Designing a minibinder for a GNAT family N-acetyltransferase

The starting design is a 63-residue minibinder that rests against a helical surface of its target, a GNAT family N-acetyltransferase from a Rhodospirillaceae bacterium. All structures and outcomes here are computed, and none has been checked by experiment.

Target sequence: MNTALQTLETERLILRPFVAADLAALTPIYGDAAVMAIRKLGVQTPAQTELELVAIIDHWARHGFGLWAVLDRRGGALLGECGLRYRAPVQAEDSEIEISYGLATAAWGRGLATEASLAAMAHGFDVIGLTEIVAVAKASNQASHWVMEKLGMHLAETWGRDGLGRVKYIVNAEEFKKPAMRKTIHEAL

Starting binder sequence: NEDEEDVTEEERKEAIKELKKILKKLRKGKTEETEKEFAAVSERARKVLTTEERFKILLKYLQ

The two are predicted to dock like this:
């Protein structure tokens, strides 16, 4: 509801709630096979991207948090998305909240996914009052595991068989705020 | 640019009707054929309707 309170700034990024005008910039990102190869959503047509953007905006309206538009602090270019979302379409108070991100390939290899995720998680714990955040990834996706570990998350579950496995990482507010994490958060923000 | 100046109220109403119809089909079941129809209808709708008009329709479909 209050967009000013929901905008985050980091060393290199601005994270703000998505708006309808972001459709044009988001479309090529969601249509990029390299970006979407590891994501459950998969490569999206322009029509599918529009539906997804509407869903992102609706989550913000319903819950007061969601996936942020990740902008380059220099020049304001949309780099992708990062944020917090209920894992199930129909939410109960016990529904898990996950951290999720997807950045354009030009943003890879620069620590930006970690930087954005740290800001989003700090907001979730400190402002929204969340108690716990999860992340789910393929067991084979080593890059995602490294990001989750840098976020201070720890392995909680594995499931699936024979290379088709998935992992769930988890962190609660107390663990995220430990002194060991304060330096990492400070440098990112 | 000529599409914006040539759009009539009848064309707007037809685009809205088409978009609502395909969204109802998608709610009943997503198939390759239905997704292709959605892409085509959405392409035509983008030439006739504003982003804000399309978002209102899509939002109602999600609710």

From the binder's second helix, Phe38 and Ser42 lie against target Ala47, and Glu35 forms a hydrogen bond with target Gln48. From the third, Arg54 makes a salt bridge with target Glu50, while Phe55, Leu58, Leu59 and Tyr61 cover a largely nonpolar patch around target Leu51 and Val54, joined by Leu62 just past the helix. Every mutation is in the binder, and each mutant is compared with the parent, the best design up to that point.

1. Problem: What does L62R do in the binder's terminal loop? Solution: Predicted binding is weaker. Leu62 lies against target Leu51, Val54 and Ala55. Arginine keeps Ala55 and forms a salt bridge with target Asp58, but leaves Leu51 and Val54. Among other shifts, binder Leu58 and Tyr61 also come away from target Leu51. The new charge pair apparently does not repay the lost nonpolar packing.

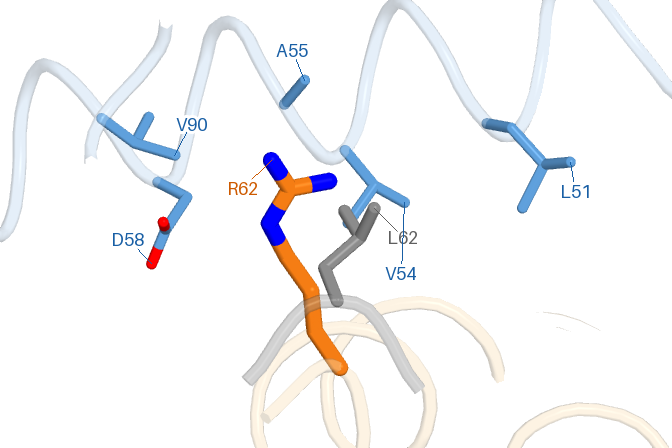
L62R near target Leu51, Val54, Ala55 and Asp58, with the old side chain in gray, the new one in orange and target residues in blue. In every panel, a dashed line is a polar contact in that particular model; only those that persist from model to model count as bonds in the text.

2. Problem: How does F38L, in the second helix, compare with the parent? Solution: It gives much weaker predicted binding. Leucine still touches target Ala47, as phenylalanine does, but binder Tyr61 and Leu62 both lose target Leu51. The larger, flat ring may help seat the neighboring helix, though the contacts at position 38 do not themselves explain so large a drop.

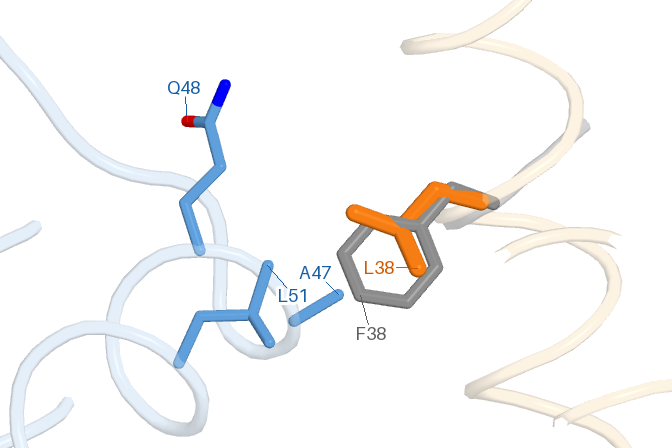
F38L beside target Ala47, Gln48 and Leu51.

3. Problem: What follows from pairing F38A with Q63E at the binder's tip? Solution: Predicted binding is far weaker, and the mutant cannot be placed reliably on the target. Alanine removes the ring that rests on target Ala47. Gln63 only grazes target Asp58 and Arg62, so glutamate puts a negative charge near both an acid and a base. Losing the ring is a plausible cause, given F38L, but the two effects are not separated.

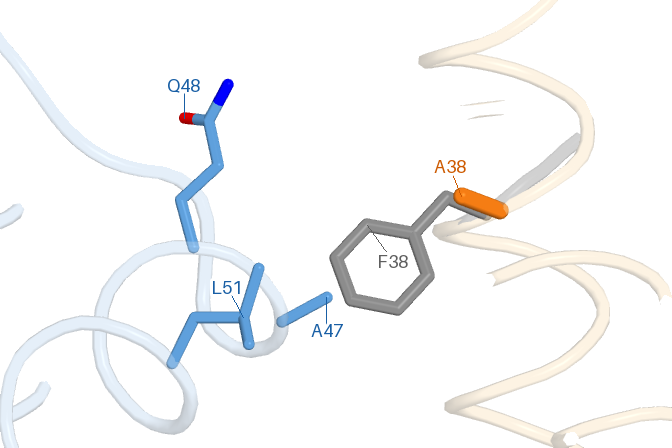
F38A overlaid on the parent's pose, with target Ala47, Gln48 and Leu51.

4. Problem: What happens with tyrosine in both the second and third helices, F38Y and R54Y? Solution: The pair greatly weakens predicted binding and leaves the pose uncertain. F38Y adds a polar hydroxyl to the ring next to target Ala47. R54Y removes the positive charge that pairs with target Glu50. Either could be costly, and this mutant does not show which matters more.

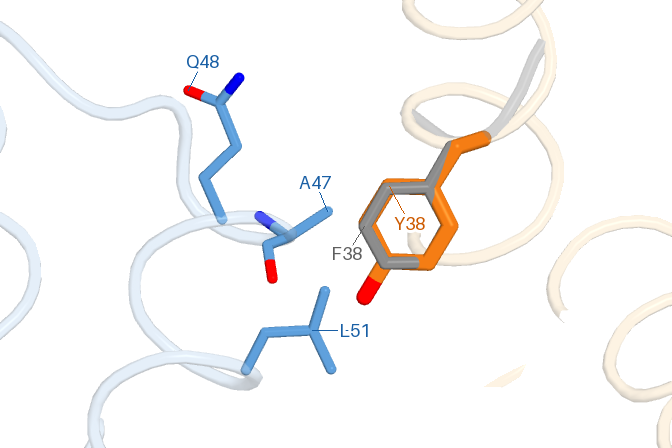
F38Y superimposed on the parent's pose, near target Ala47, Gln48 and Leu51.

5. Problem: How does the second helix respond to S42D and R46P? Solution: Predicted binding is much weaker, with no dependable placement. In the parent, Ser42 touches target Ala47, and Arg46 just brushes target Pro46, Ala47 and Glu50. Aspartate could be repelled by Glu50, while proline, lacking a backbone amide hydrogen, could disrupt the helix. Both may contribute.

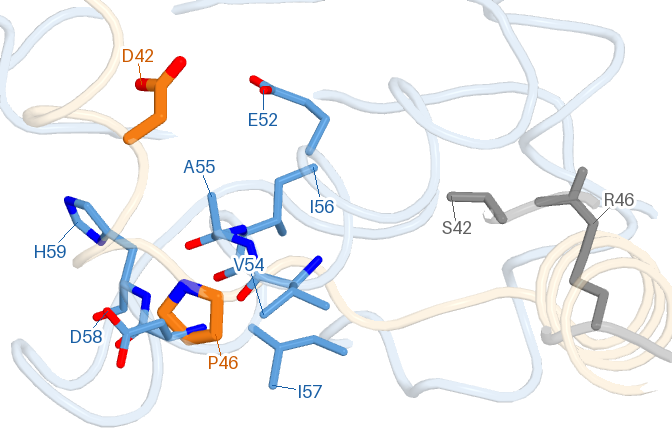
R46P and S42D laid onto the parent's pose, with the target stretch from Val54 to His59 and nearby Glu52.

6. Problem: What is the effect of L58K in the third helix? Solution: Predicted binding becomes far weaker, and no convincing pose emerges. Leu58 fits against target Glu50, Leu51 and Val54. Lysine might seem a partner for Glu50, but it also brings a charge against the nonpolar residues there, and stripping water from that charge is probably too costly.

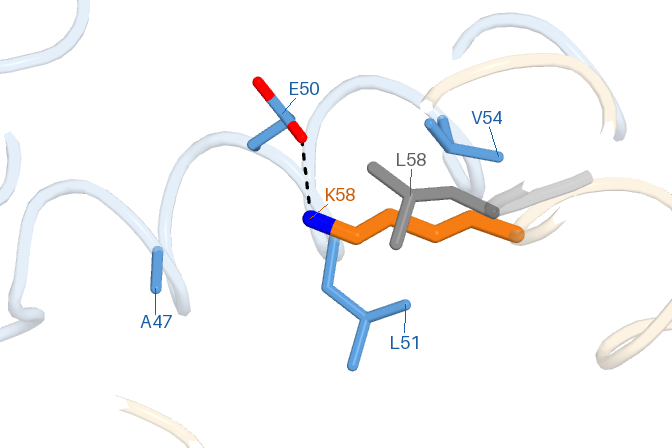
L58K among target Ala47, Glu50, Leu51 and Val54.

7. Problem: How does F55D, a turn earlier in that helix, fare? Solution: This mutant has much weaker predicted binding and an unresolved position on the target. Phe55 spreads across target Ala20, Glu50, Leu53, Val54 and Ile57. Aspartate likely covers little of this mostly hydrophobic surface, and its negative charge would sit close to that of Glu50.

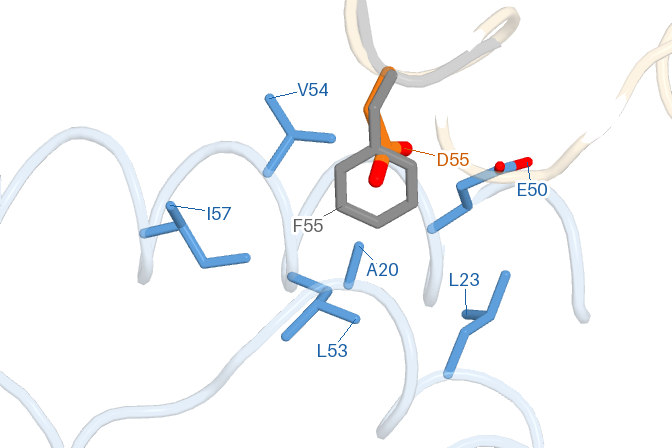
F55D overlaid on the parent's pose, facing target Ala20, Leu23, Glu50, Leu53, Val54 and Ile57.

8. Problem: What does Y61I change at the end of the third helix? Solution: It weakens predicted binding. Tyr61 reaches target Leu51, whereas the shorter isoleucine makes no lasting contact. Binder Leu58 also loses target Glu50 and Leu51, and Ser42 loses target Ala47. New contacts, including binder Leu26 with target Leu51 and binder Lys30 with target Glu52, seem not to compensate.

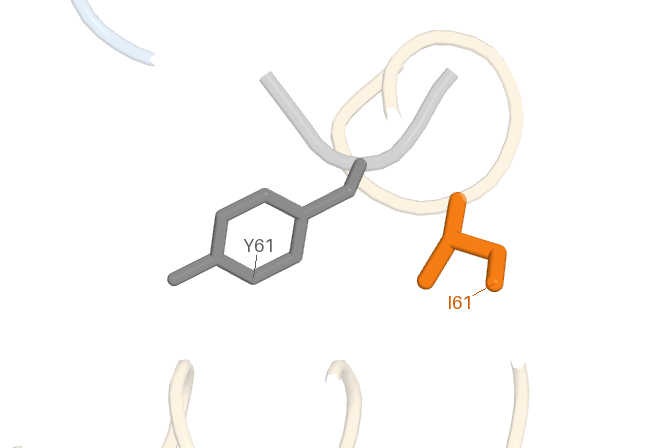
Y61I with the old binder laid onto the new pose, where no target residue is near enough to be drawn.

9. Problem: What comes of S42Y in the second helix? Solution: Predicted binding is stronger, and this mutant becomes the parent. Serine touches only target Ala47. Tyrosine extends over target Pro46, Ala47 and Glu50 and forms a hydrogen bond with Glu50. The ring probably fills space that serine leaves open, with its hydroxyl well suited to the acidic neighbor.

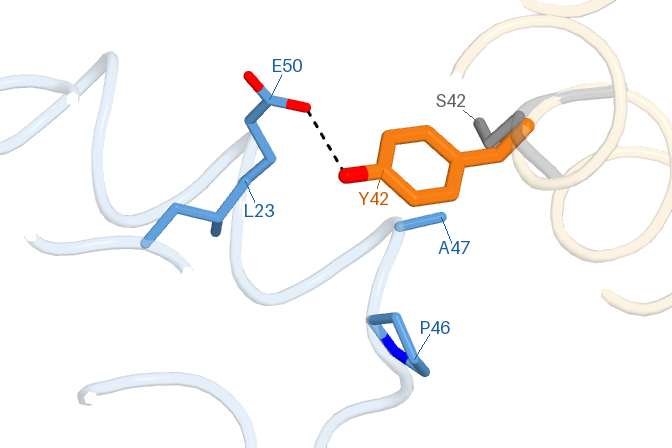
S42Y next to target Leu23, Pro46, Ala47 and Glu50.

10. Problem: What do E35R in the second helix and F55Y in the third do to this parent? Solution: Together they make predicted binding far weaker, leaving no trustworthy pose. E35R reverses the charge of the residue that hydrogen bonds to target Gln48. F55Y adds a hydroxyl to a ring that, in this parent, rests on target Val54 and Ile57, poor partners for a polar group. Neither mutation can be singled out.

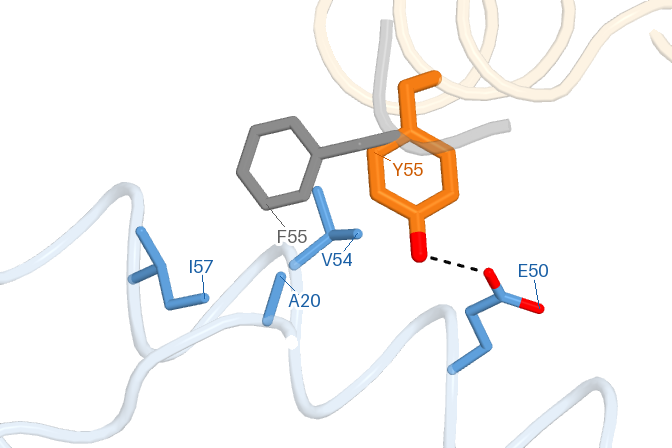
F55Y near target Ala20, Glu50, Val54 and Ile57.

11. Problem: What about F55I alone? Solution: Predicted binding is much weaker, and the binder's placement is again in doubt. Isoleucine is hydrophobic, but shorter than phenylalanine and branched near the backbone. In this parent it may be unable to replace the ring's fit against target Val54 and Ile57.

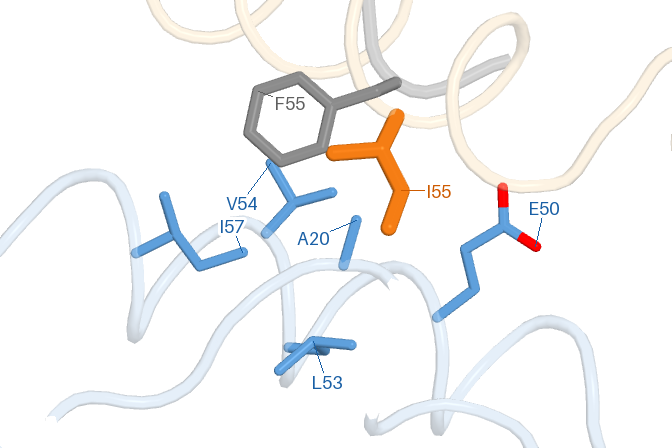
F55I with target Ala20, Glu50, Leu53, Val54 and Ile57.

12. Problem: How does L23A, in the binder's first helix, affect the complex? Solution: Stronger predicted binding makes this the new parent. Neither leucine nor alanine here holds a contact with the target. Elsewhere, binder Leu26 gains target Leu51, and binder Thr51 gains target Ala20 and Leu23. The hydrogen bonds from binder Glu35 and Tyr42 disappear, as does the contact of binder Leu58 with target Leu51. The smaller side chain may let the helices settle differently, but this mixed exchange does not clearly explain the gain.

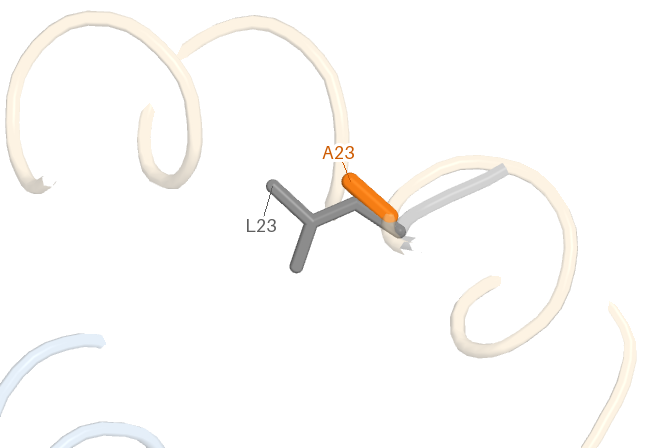
L23A with the old binder superimposed on the new pose, and no target residue within drawing range.

13. Problem: What results from Y42V in the second helix with F55W in the third? Solution: Predicted binding is far weaker, with no well-defined pose. Valine removes the ring lying over target Pro46, Ala47 and Glu50. Tryptophan may crowd the site where Phe55 meets target Ala20, Glu50, Leu53, Val54 and Ile57. Their separate costs are unknown.

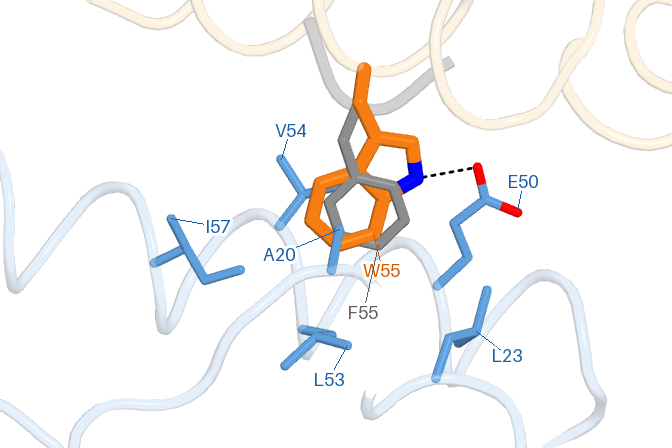
F55W against target Ala20, Leu23, Glu50, Leu53, Val54 and Ile57.

14. Problem: What happens when K30R, in the loop after the first helix, accompanies F55I? Solution: Predicted binding is stronger, and both mutations pass into the parent. Lys30 scarcely reaches target Glu52, whereas arginine forms a salt bridge with it and lies against target Leu51. Ile55 keeps target Ala20, Glu50, Leu53 and Val54, giving up Ile57, and binder Glu35 regains its hydrogen bond to target Gln48. The contrast with mutant 11 suggests that isoleucine's fit depends on Ala23, Arg30 or both in the binder. Neither new mutation is tested alone on this parent, so neither takes the credit.

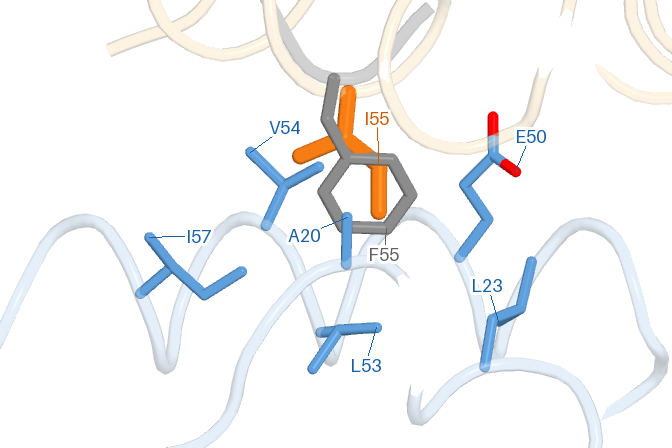
F55I beside target Ala20, Leu23, Glu50, Leu53, Val54 and Ile57.

15. Problem: What does the charge reversal E52K do in the third helix? Solution: Predicted binding is essentially unchanged, so the parent stays. Binder Glu52 only skims target Ala20 and Ala21, and lysine only skims Ala20. With no charged partner among these residues, the sign of the charge seems to matter little.

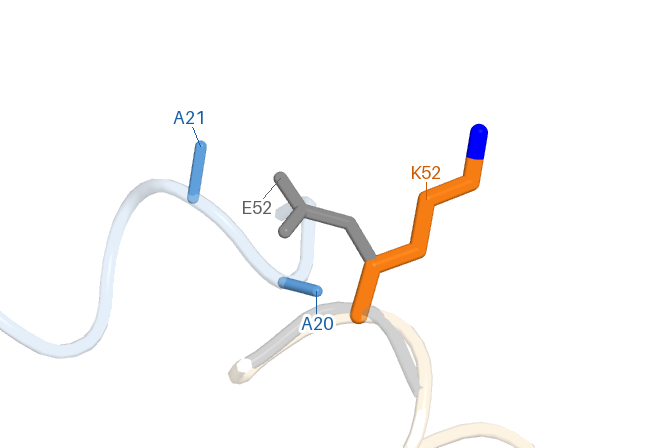
E52K near target Ala20 and Ala21.

The best design overall is mutant 14, carrying L23A, K30R, S42Y and F55I. Its predicted binding is much stronger than that of the starting design, and its interface is modelled with confidence.

Final binder sequence: NEDEEDVTEEERKEAIKELKKIAKKLRKGRTEETEKEFAAVYERARKVLTTEERIKILLKYLQ

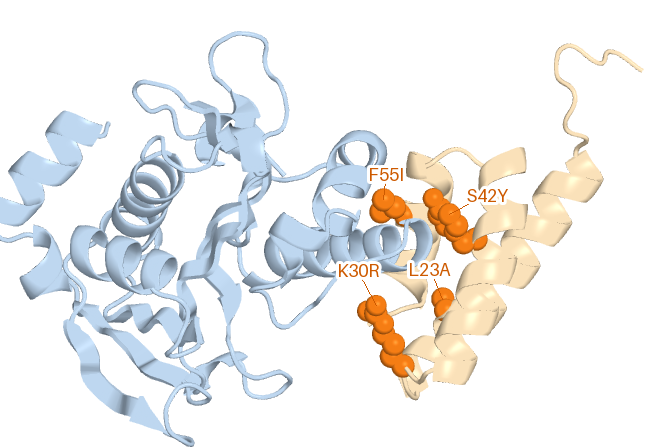
The final complex, with the target in pale blue, the binder in pale orange and side chains that differ from the start as orange spheres.

For this target, the predictions favor nonpolar cover of the patch around Leu51, Leu53, Val54 and Ile57, supplied by binder Leu26, Ile55, Leu58 and Leu59, with binder Thr51 reaching target Ala20 and Leu23. They favor rings over target Ala47, from binder Phe38 and Tyr42, and a small alanine at binder position 23, away from the interface. Position 55 suits a hydrophobic side chain, with isoleucine succeeding only alongside binder Ala23 and Arg30. Around this core, the best design pairs binder Arg30 with target Glu52, Arg54 with target Glu50, and Glu35 with target Gln48.

The predictions argue against charge at the binder positions tested on the nonpolar patch (aspartate at 55, lysine at 58, arginine at 62) and against shrinking binder Phe38 or Tyr61, although Tyr61 and Leu62 are not among the final design's main contacts.